Designing a nanobody against a DUF3127 domain protein

A threonine in one of the target's loops lies near the middle of the binding site, with charged and nonpolar side chains around it. The target is a DUF3127 domain-containing protein from unclassified Candidatus Gastranaerophilales, and the binder is a nanobody. All structures here are computed, and every effect on binding is a prediction drawn from them.

Target sequence: MAQTVAATPLSIVDSPKTYLNKTVIMKAKFDKFSTLGLDYKPAFKSSDDYISFLIKRDDTTHDIPLSEMKLFLKRDLAEKFIDLKTDDEIEIKGKVFSDALGDAWIDVSELKIIKKAPETKKN

Starting nanobody: EVQLVESGGGLVQAGGSLRLSCAASGSVSKLFIMGWYRQAPGKQRVVVASIAGDGYTEYSNSVKGRFTISRDNAKNTVYLQMNSLKPEDTAVYYCWLMLSIRTDYWGQGTQVTVSS

Here is the predicted structure of the unmutated complex.
């Protein structure tokens, strides 16, 4: 059985080849569900079966997603997390299956909510 | 309960432009993600562009820099401005709305044909 490597999102995107074909576990702030990277043939995950999500960068004061990391969840698994909100703290476990475009492409197998973000007023 | 109606397809020369529109009607709350898919003959339907409720956009690599997605929340309408069209952009384009992770709605499709 492959061992899980604990890592930070920034270390993975800085050197995706180092983690290629390894299972990683990391903590991050959830941003939003997205179509990022879906249906891209060189690192294919079908949008019929998957949805992607974004996490926030933590190396800048701007509220920008970490787009160098393509994170994919099967839609059946993602349904369990429909209540995820921006800034919720999550733990992500997944396999880095490609370094296409010099990015980290991760097939997420487990997701845990560590801490819910404080409620933010909406207009 | 939600209906999506596309318009704006047609025949255009390579290098030309088209603007697709999609109006959503029915029981629509704040939208999670809307966008466009396309299906070329004999190919799987693939995502082209999407726009989230907060205005965040994503594009497939094949259309980045040429296509622009936008939305008018007051009209529940999404637009796809397609510039610098190529023959490989020829496909049926489908409007798509993901209301929740388990609920997708699809339009009937509009043909875009780009001649060389």
């Amino acid at each position: 059985m492959a061992q899980t490597v604990a890592a930070t999102p920034l270390s993975i995107v800085d050197s995706p080849k180092t983690y290629l074909n390894k299972t990683v576990i990391m903590k991050a702030k959830f941003d939003k569900f997205s179509t990022l990277g879906l249906d891209y043939k060189p690192a294919f995950k079908s949008s019929d079966d998957y949805i992607s999500f974004l996490i926030k960068r933590d190396d800048t004061t701007h509220d920008i997603p970490l787009s160098e990391m393509k994170l994919f969840l099967k839609r059946d698994l993602a349904e369990k997390f429909i209540d995820l909100k921006t800034d919720d703290e999550i733990e992500i476990k997944g396999k880095v299956f490609s370094d296409a475009l010099g990015d980290a492409w991760i097939d997420v197998s487990e997701l845990k909510i560590i801490k819910k973000a404080p409620e933010t007023k909406k207009n | 309960e939600v209906q999506l109606v596309e318009s704006g397809g047609g025949l255009v020369q390579a290098g030309g432009s088209l603007r697709l529109s999609c109006a959503a009607s029915g029981s629509v709350s704040k939208l999670f993600i809307m966008g466009w898919y396309r299906q070329a003959p004999g190919k799987q339907r693939v995502v082209v562009a999407s726009i989230a409720g907060d205005g965040y956009t994503e594009y497939s690599n094949s259309v980045k820099g040429r296509f622009t997605i936008s939305r008018d929340n007051a009209k529940n309408t999404v637009y796809l401005q397609m510039n610098s069209l190529k023959p490989e952009d020829t496909a049926v384009y489908y409007c798509w709305l993901m209301l929740s992770i388990r609920t997708d709605y699809w339009g009937q499709g509009t043909q875009v044909t780009v001649s060389s």

Numbering runs sequentially along each chain, not by an antibody scheme. Residues belong to the binder unless marked as the target's. Each variant is made from, and compared with, the best design so far, called the parent.

Framework residue Trp96 rests against the target's Thr35 at the base of CDR3. Would ordering glutamate in its place give you a better binder?

Prediction: no, a much worse one. The variant has no reliable bound structure. This parent may depend on the ring's contact, or may tolerate a charge there poorly.

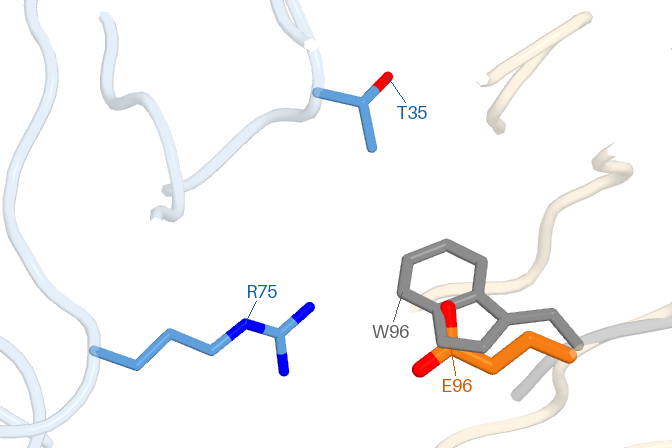
Glutamate in place of Trp96, laid onto the parent's pose near the target's Thr35 and Arg75, with the old side chain gray, the new one orange and target residues blue. In every panel, a dashed line is a polar contact in that particular model; a bond that most other predictions lack is treated as absent in the text.

Ala52 in CDR2 makes no consistent contact with the target. Gain, loss or no change from proline in its place?

Prediction: a large loss. The model cannot place the binder with confidence. Proline restricts the backbone and removes an amide hydrogen, so it may distort CDR2.

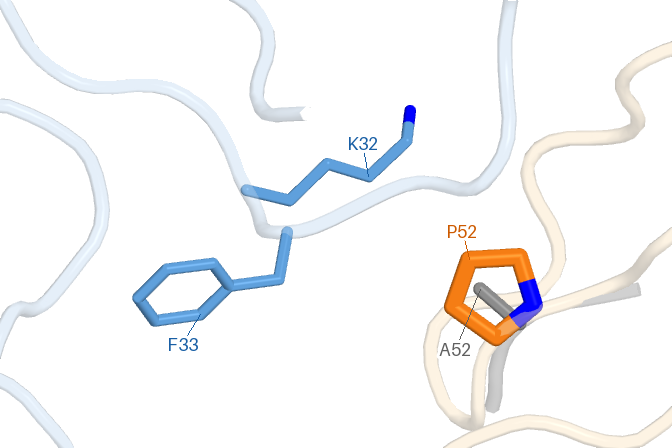
Proline in place of Ala52, with the target's Lys32 and Phe33.

Asp104 in CDR3 forms a salt bridge with the target's Arg75. Can you tell whether leucine in its place affects binding?

Prediction: it seems to, and binding weakens sharply. No dependable complex emerges. Leucine cannot pair with arginine, which probably matters here.

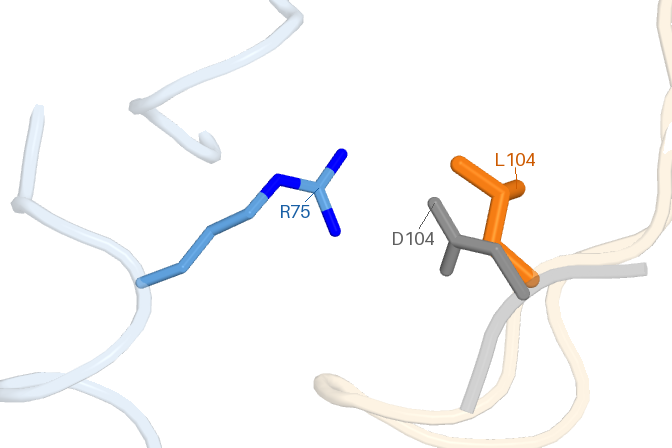
Leucine in place of Asp104, with the target's Arg75.

Tyr56 in CDR2 lies against the target's Lys32 and Leu54, while Ser100 in CDR3 grazes the target's Ile82. What do asparagine in place of Tyr56 and leucine in place of Ser100 do together?

Prediction: they weaken binding greatly. The binder's placement becomes uncertain. Losing the broad aromatic ring is a plausible cause, but the two mutations cannot be separated.

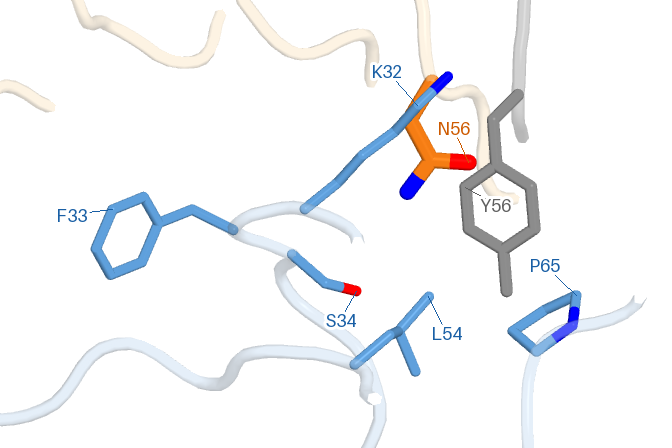
Asparagine in place of Tyr56, with the target's Lys32, Phe33, Ser34, Leu54 and Pro65.

Relative to the parent, would asparagine in place of Ser100 alone, at that light contact with the target's Ile82, raise or lower binding?

Prediction: neither; binding likely stays about the same. Asparagine brushes the target's Ile82 just as serine does, suggesting that either polar side chain suits this edge. The parent keeps serine.

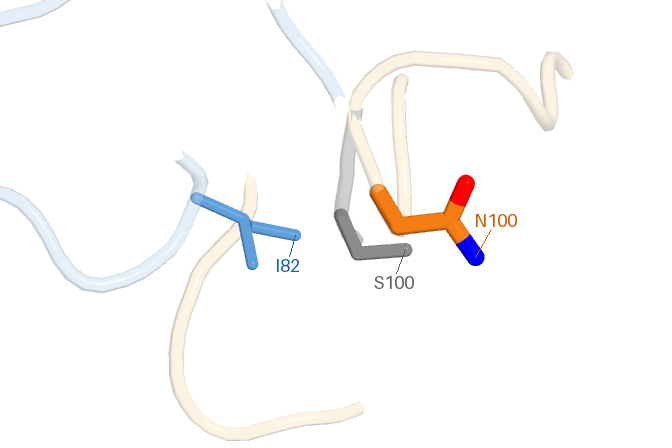
Asparagine in place of Ser100, with the target's Ile82.

Neither Leu31 in CDR1 nor Leu99 in CDR3 touches the target consistently. Would ordering phenylalanine in place of Leu31 and alanine in place of Leu99 give you a better binder?

Prediction: yes, a better one, and both mutations carry forward. Neither new residue makes steady contact, but Ile33 now meets the target's Ser34. The loops may settle differently, though neither mutation can be credited alone.

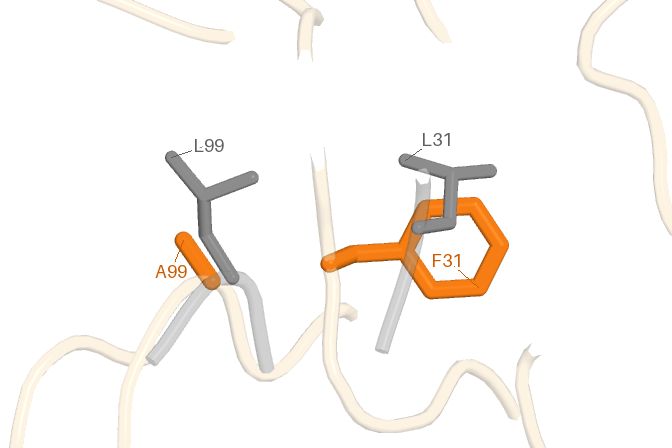
Phenylalanine in place of Leu31 and alanine in place of Leu99, with no target residue close enough to draw.

Phe32 in CDR1 leans on the target's Phe33 and Ile82. Gain, loss or no change from leucine in its place?

Prediction: a gain, and this variant becomes the parent. Leucine has no steady target contact, while Tyr56 now also reaches the target's Pro65. Removing the ring may let the binder seat itself better.

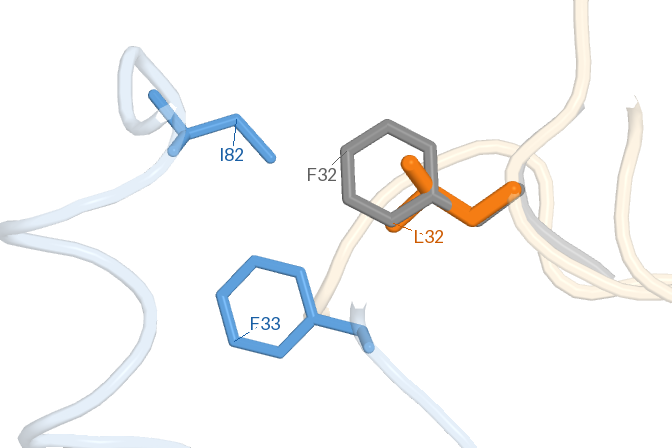
Leucine in place of Phe32, with the target's Phe33 and Ile82.

In this parent, Trp96 still touches the target's Thr35. Does glutamate in its place affect binding now?

Prediction: it doesn't appear to, and tryptophan stays. Glutamate makes no lasting contact, and Tyr37 loses its hydrogen bond and packing with the target's Ser47. The same mutation is very costly in the starting design, so the intervening mutations may make the interface less reliant on this position.

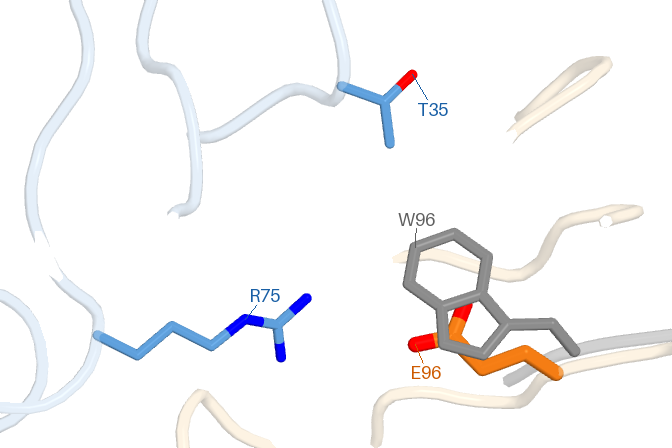
Glutamate in place of Trp96, with the target's Thr35 and Arg75.

Ser50 in CDR2 sits against the target's Thr35 and hydrogen-bonds to it. What does aspartate in its place do to binding?

Prediction: it weakens binding severely. No trustworthy pose is found. A larger, charged group probably fits poorly where a small hydroxyl meets the threonine.

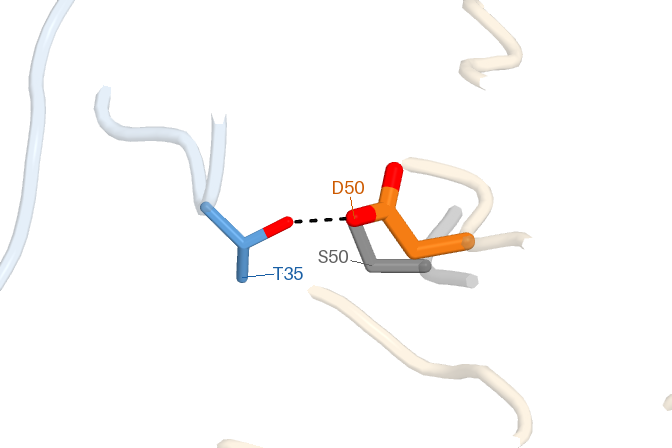
Aspartate in place of Ser50, with the target's Thr35.

Ile101 in CDR3 nestles among the target's Phe33, Arg75, Ala78 and Glu79. Would aspartate in its place be expected to raise or lower binding?

Prediction: lower it, most likely by a lot. The model settles on no clear complex. Aspartate would bring a charge into a largely nonpolar contact, close to the like charge of the target's Glu79.

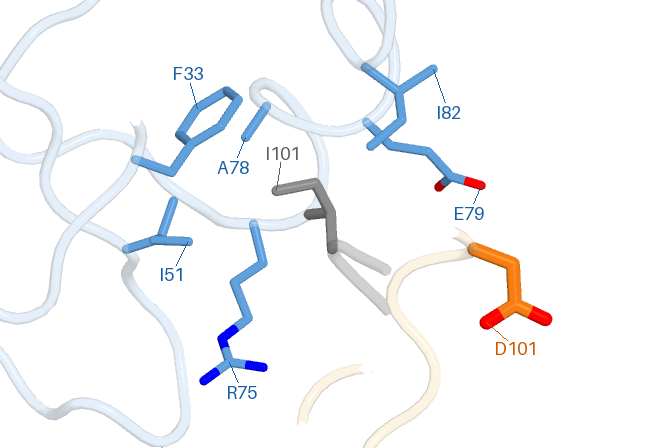
Aspartate in place of Ile101, laid onto the parent's pose, with the target's Phe33, Ile51, Arg75, Ala78, Glu79 and Ile82.

Met98 in CDR3 contacts the target's Ile51. Would ordering leucine in its place give you a better binder?

Prediction: yes, a better one, which becomes the parent. Leucine only skims the target's Ile51 and Arg75. Tyr37 loses its hydrogen bond to the target's Ser47, and Ile101 its contact with the target's Arg75. These changes do not explain the gain, though a less flexible side chain may steady CDR3.

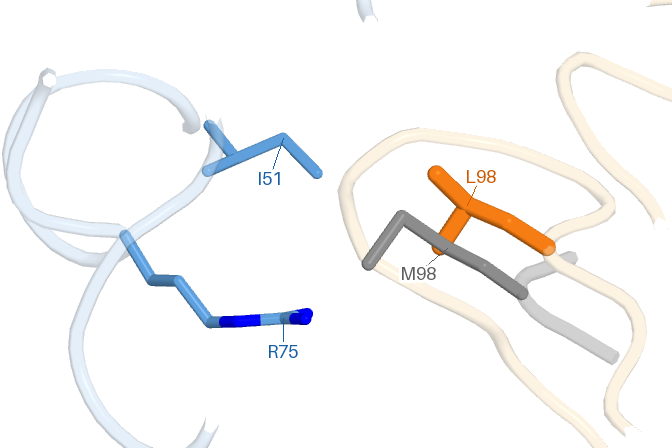
Leucine in place of Met98, with the target's Ile51 and Arg75.

Tyr56 now spans the target's Lys32, Leu54 and Pro65. Gain, loss or no change from valine in its place?

Prediction: a large loss. The bound arrangement is no longer well defined. Valine is nonpolar, but probably too short to cover the surface that the ring covers.

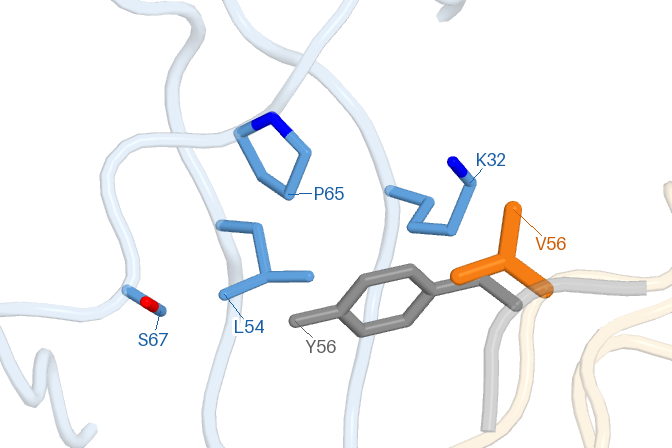
Valine in place of Tyr56, with the target's Lys32, Leu54, Pro65 and Ser67.

Leu32 lightly brushes the target's Phe33 in this parent, and Tyr56 keeps the contacts just described. Does combining phenylalanine in place of Leu32 with valine in place of Tyr56 affect binding?

Prediction: it seems to, and binding weakens greatly. Again the pose is unreliable. Valine alone already causes a large loss, and restoring the phenylalanine does not rescue it.

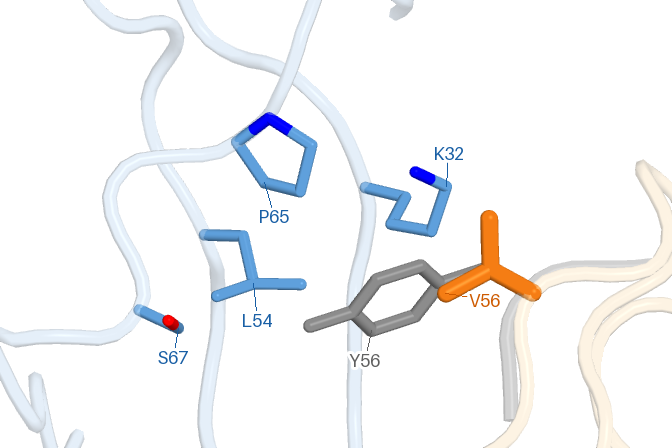
Valine in place of Tyr56, laid onto the parent's pose, with the target's Lys32, Leu54, Pro65 and Ser67.

Asp54 in CDR2 forms a salt bridge with the target's Lys32 but also sits near the like charge of the target's Asp31. What does leucine in its place do to binding?

Prediction: it weakens binding markedly. Leucine finds no steady contact, although Tyr37 regains its hydrogen bond to the target's Ser47, and Ile101 touches and forms a backbone hydrogen bond with the target's Arg75. The salt bridge appears to be worth more than these additions and the relief of repulsion.

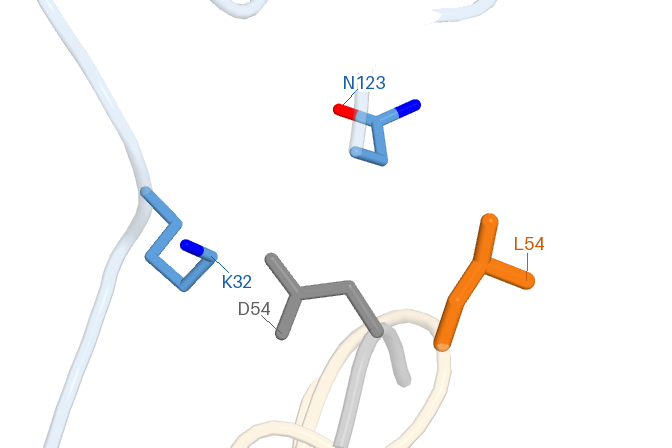
Leucine in place of Asp54, with the target's Lys32 and Asn123.

Ile33 in CDR1 meets the target's Ser34 and Thr35, and Tyr56 covers the target's Lys32, Leu54 and Pro65. Would methionine in place of Ile33 with leucine in place of Tyr56 raise or lower binding?

Prediction: lower it, most likely by a wide margin. Methionine shifts to the target's Phe33 and Ser34, leucine keeps only a faint contact with the target's Lys32, and Lys43 no longer sits near the like charge of the target's Lys41. Losing the ring's coverage fits the other results at position 56, though methionine may contribute.

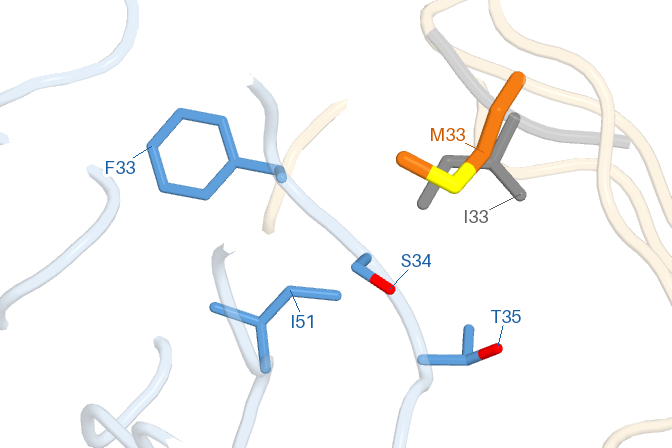
Methionine in place of Ile33, with the target's Phe33, Ser34, Thr35 and Ile51.

Arg102 in CDR3 rests on the target's Glu79, while Asp104 now only grazes the target's Arg75. Would ordering tyrosine in place of Arg102 and alanine in place of Asp104 give you a better binder?

Prediction: no, a far worse one. No convincing complex forms in the model. Both mutations remove a charge that complements the target's helix, which may matter even without steady salt bridges, but their shares are unknown.

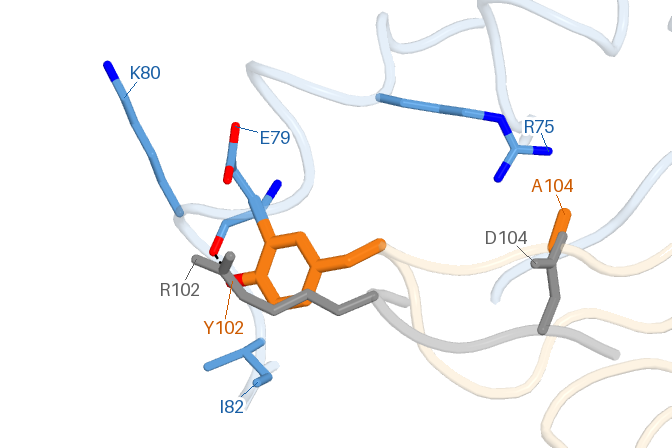
Tyrosine in place of Arg102 and alanine in place of Asp104, with the target's Arg75, Glu79, Lys80 and Ile82.

Leu32 remains in slight contact with the target's Phe33. Gain, loss or no change from methionine in its place?

Prediction: a loss. Methionine presses more fully against the target's Phe33, Tyr37 hydrogen-bonds to the target's Ser47, and Ile101 gains packing and a backbone hydrogen bond with the target's Arg75. The added contacts do not explain the result. Since phenylalanine also fares worse than leucine, pressing on the target here may hinder the overall fit.

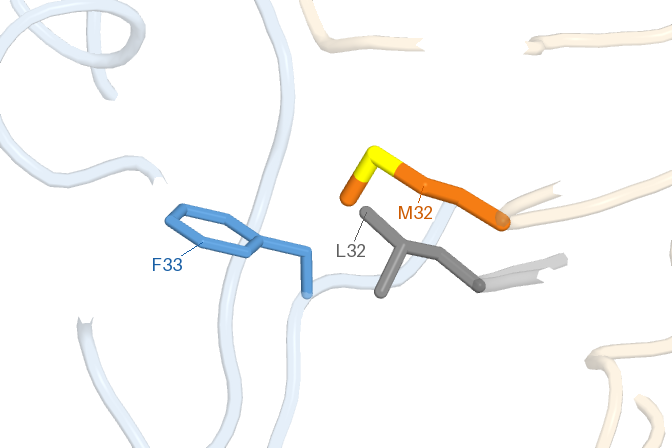
Methionine in place of Leu32, with the target's Phe33.

The best design overall has phenylalanine in place of Leu31, leucine in place of Phe32, leucine in place of Met98 and alanine in place of Leu99. It is predicted to bind far better than the start, with a confidently modelled interface.

Final nanobody: EVQLVESGGGLVQAGGSLRLSCAASGSVSKFLIMGWYRQAPGKQRVVVASIAGDGYTEYSNSVKGRFTISRDNAKNTVYLQMNSLKPEDTAVYYCWLLASIRTDYWGQGTQVTVSS

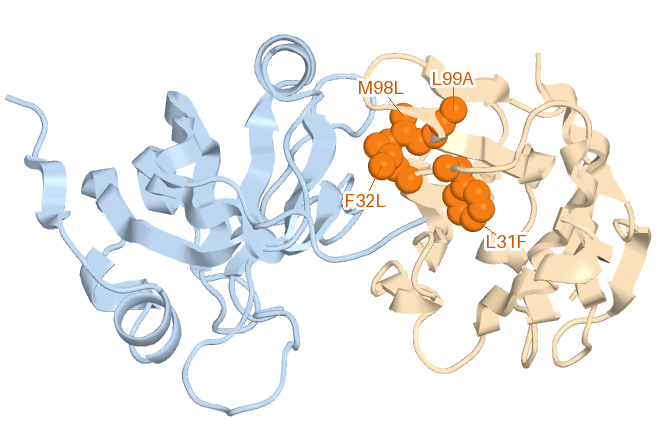
The whole final complex, with the target pale blue, the binder pale orange and side chains that differ from the start as orange spheres.

For this target, the predictions favor a small hydroxyl at binder position 50 against the target's Thr35, an acid at 54 for the target's Lys32, and tyrosine at 56 across the target's Lys32, Leu54 and Pro65. They favor a nonpolar side chain at 101, where isoleucine ends up among the target's Phe33, Ile51, Ala78, Glu79 and Ile82. Aspartate at 104 seems worth keeping, as does arginine at 102, which is only changed as part of a pair. Framework residues, including Val47 against the target's Thr35, Leu38 and Asp39, extend the modelled interface but go untested.

The predictions also favor leucine at 32 and 98, and phenylalanine at 31 paired with alanine at 99, all with little direct target contact. Position 100 accepts serine or asparagine, and the need for tryptophan at 96 depends on the parent. They argue against proline at 52, aspartate at 50 or 101, leucine at 54 or 104, smaller side chains at 56, and judging a mutation only by the contacts it adds.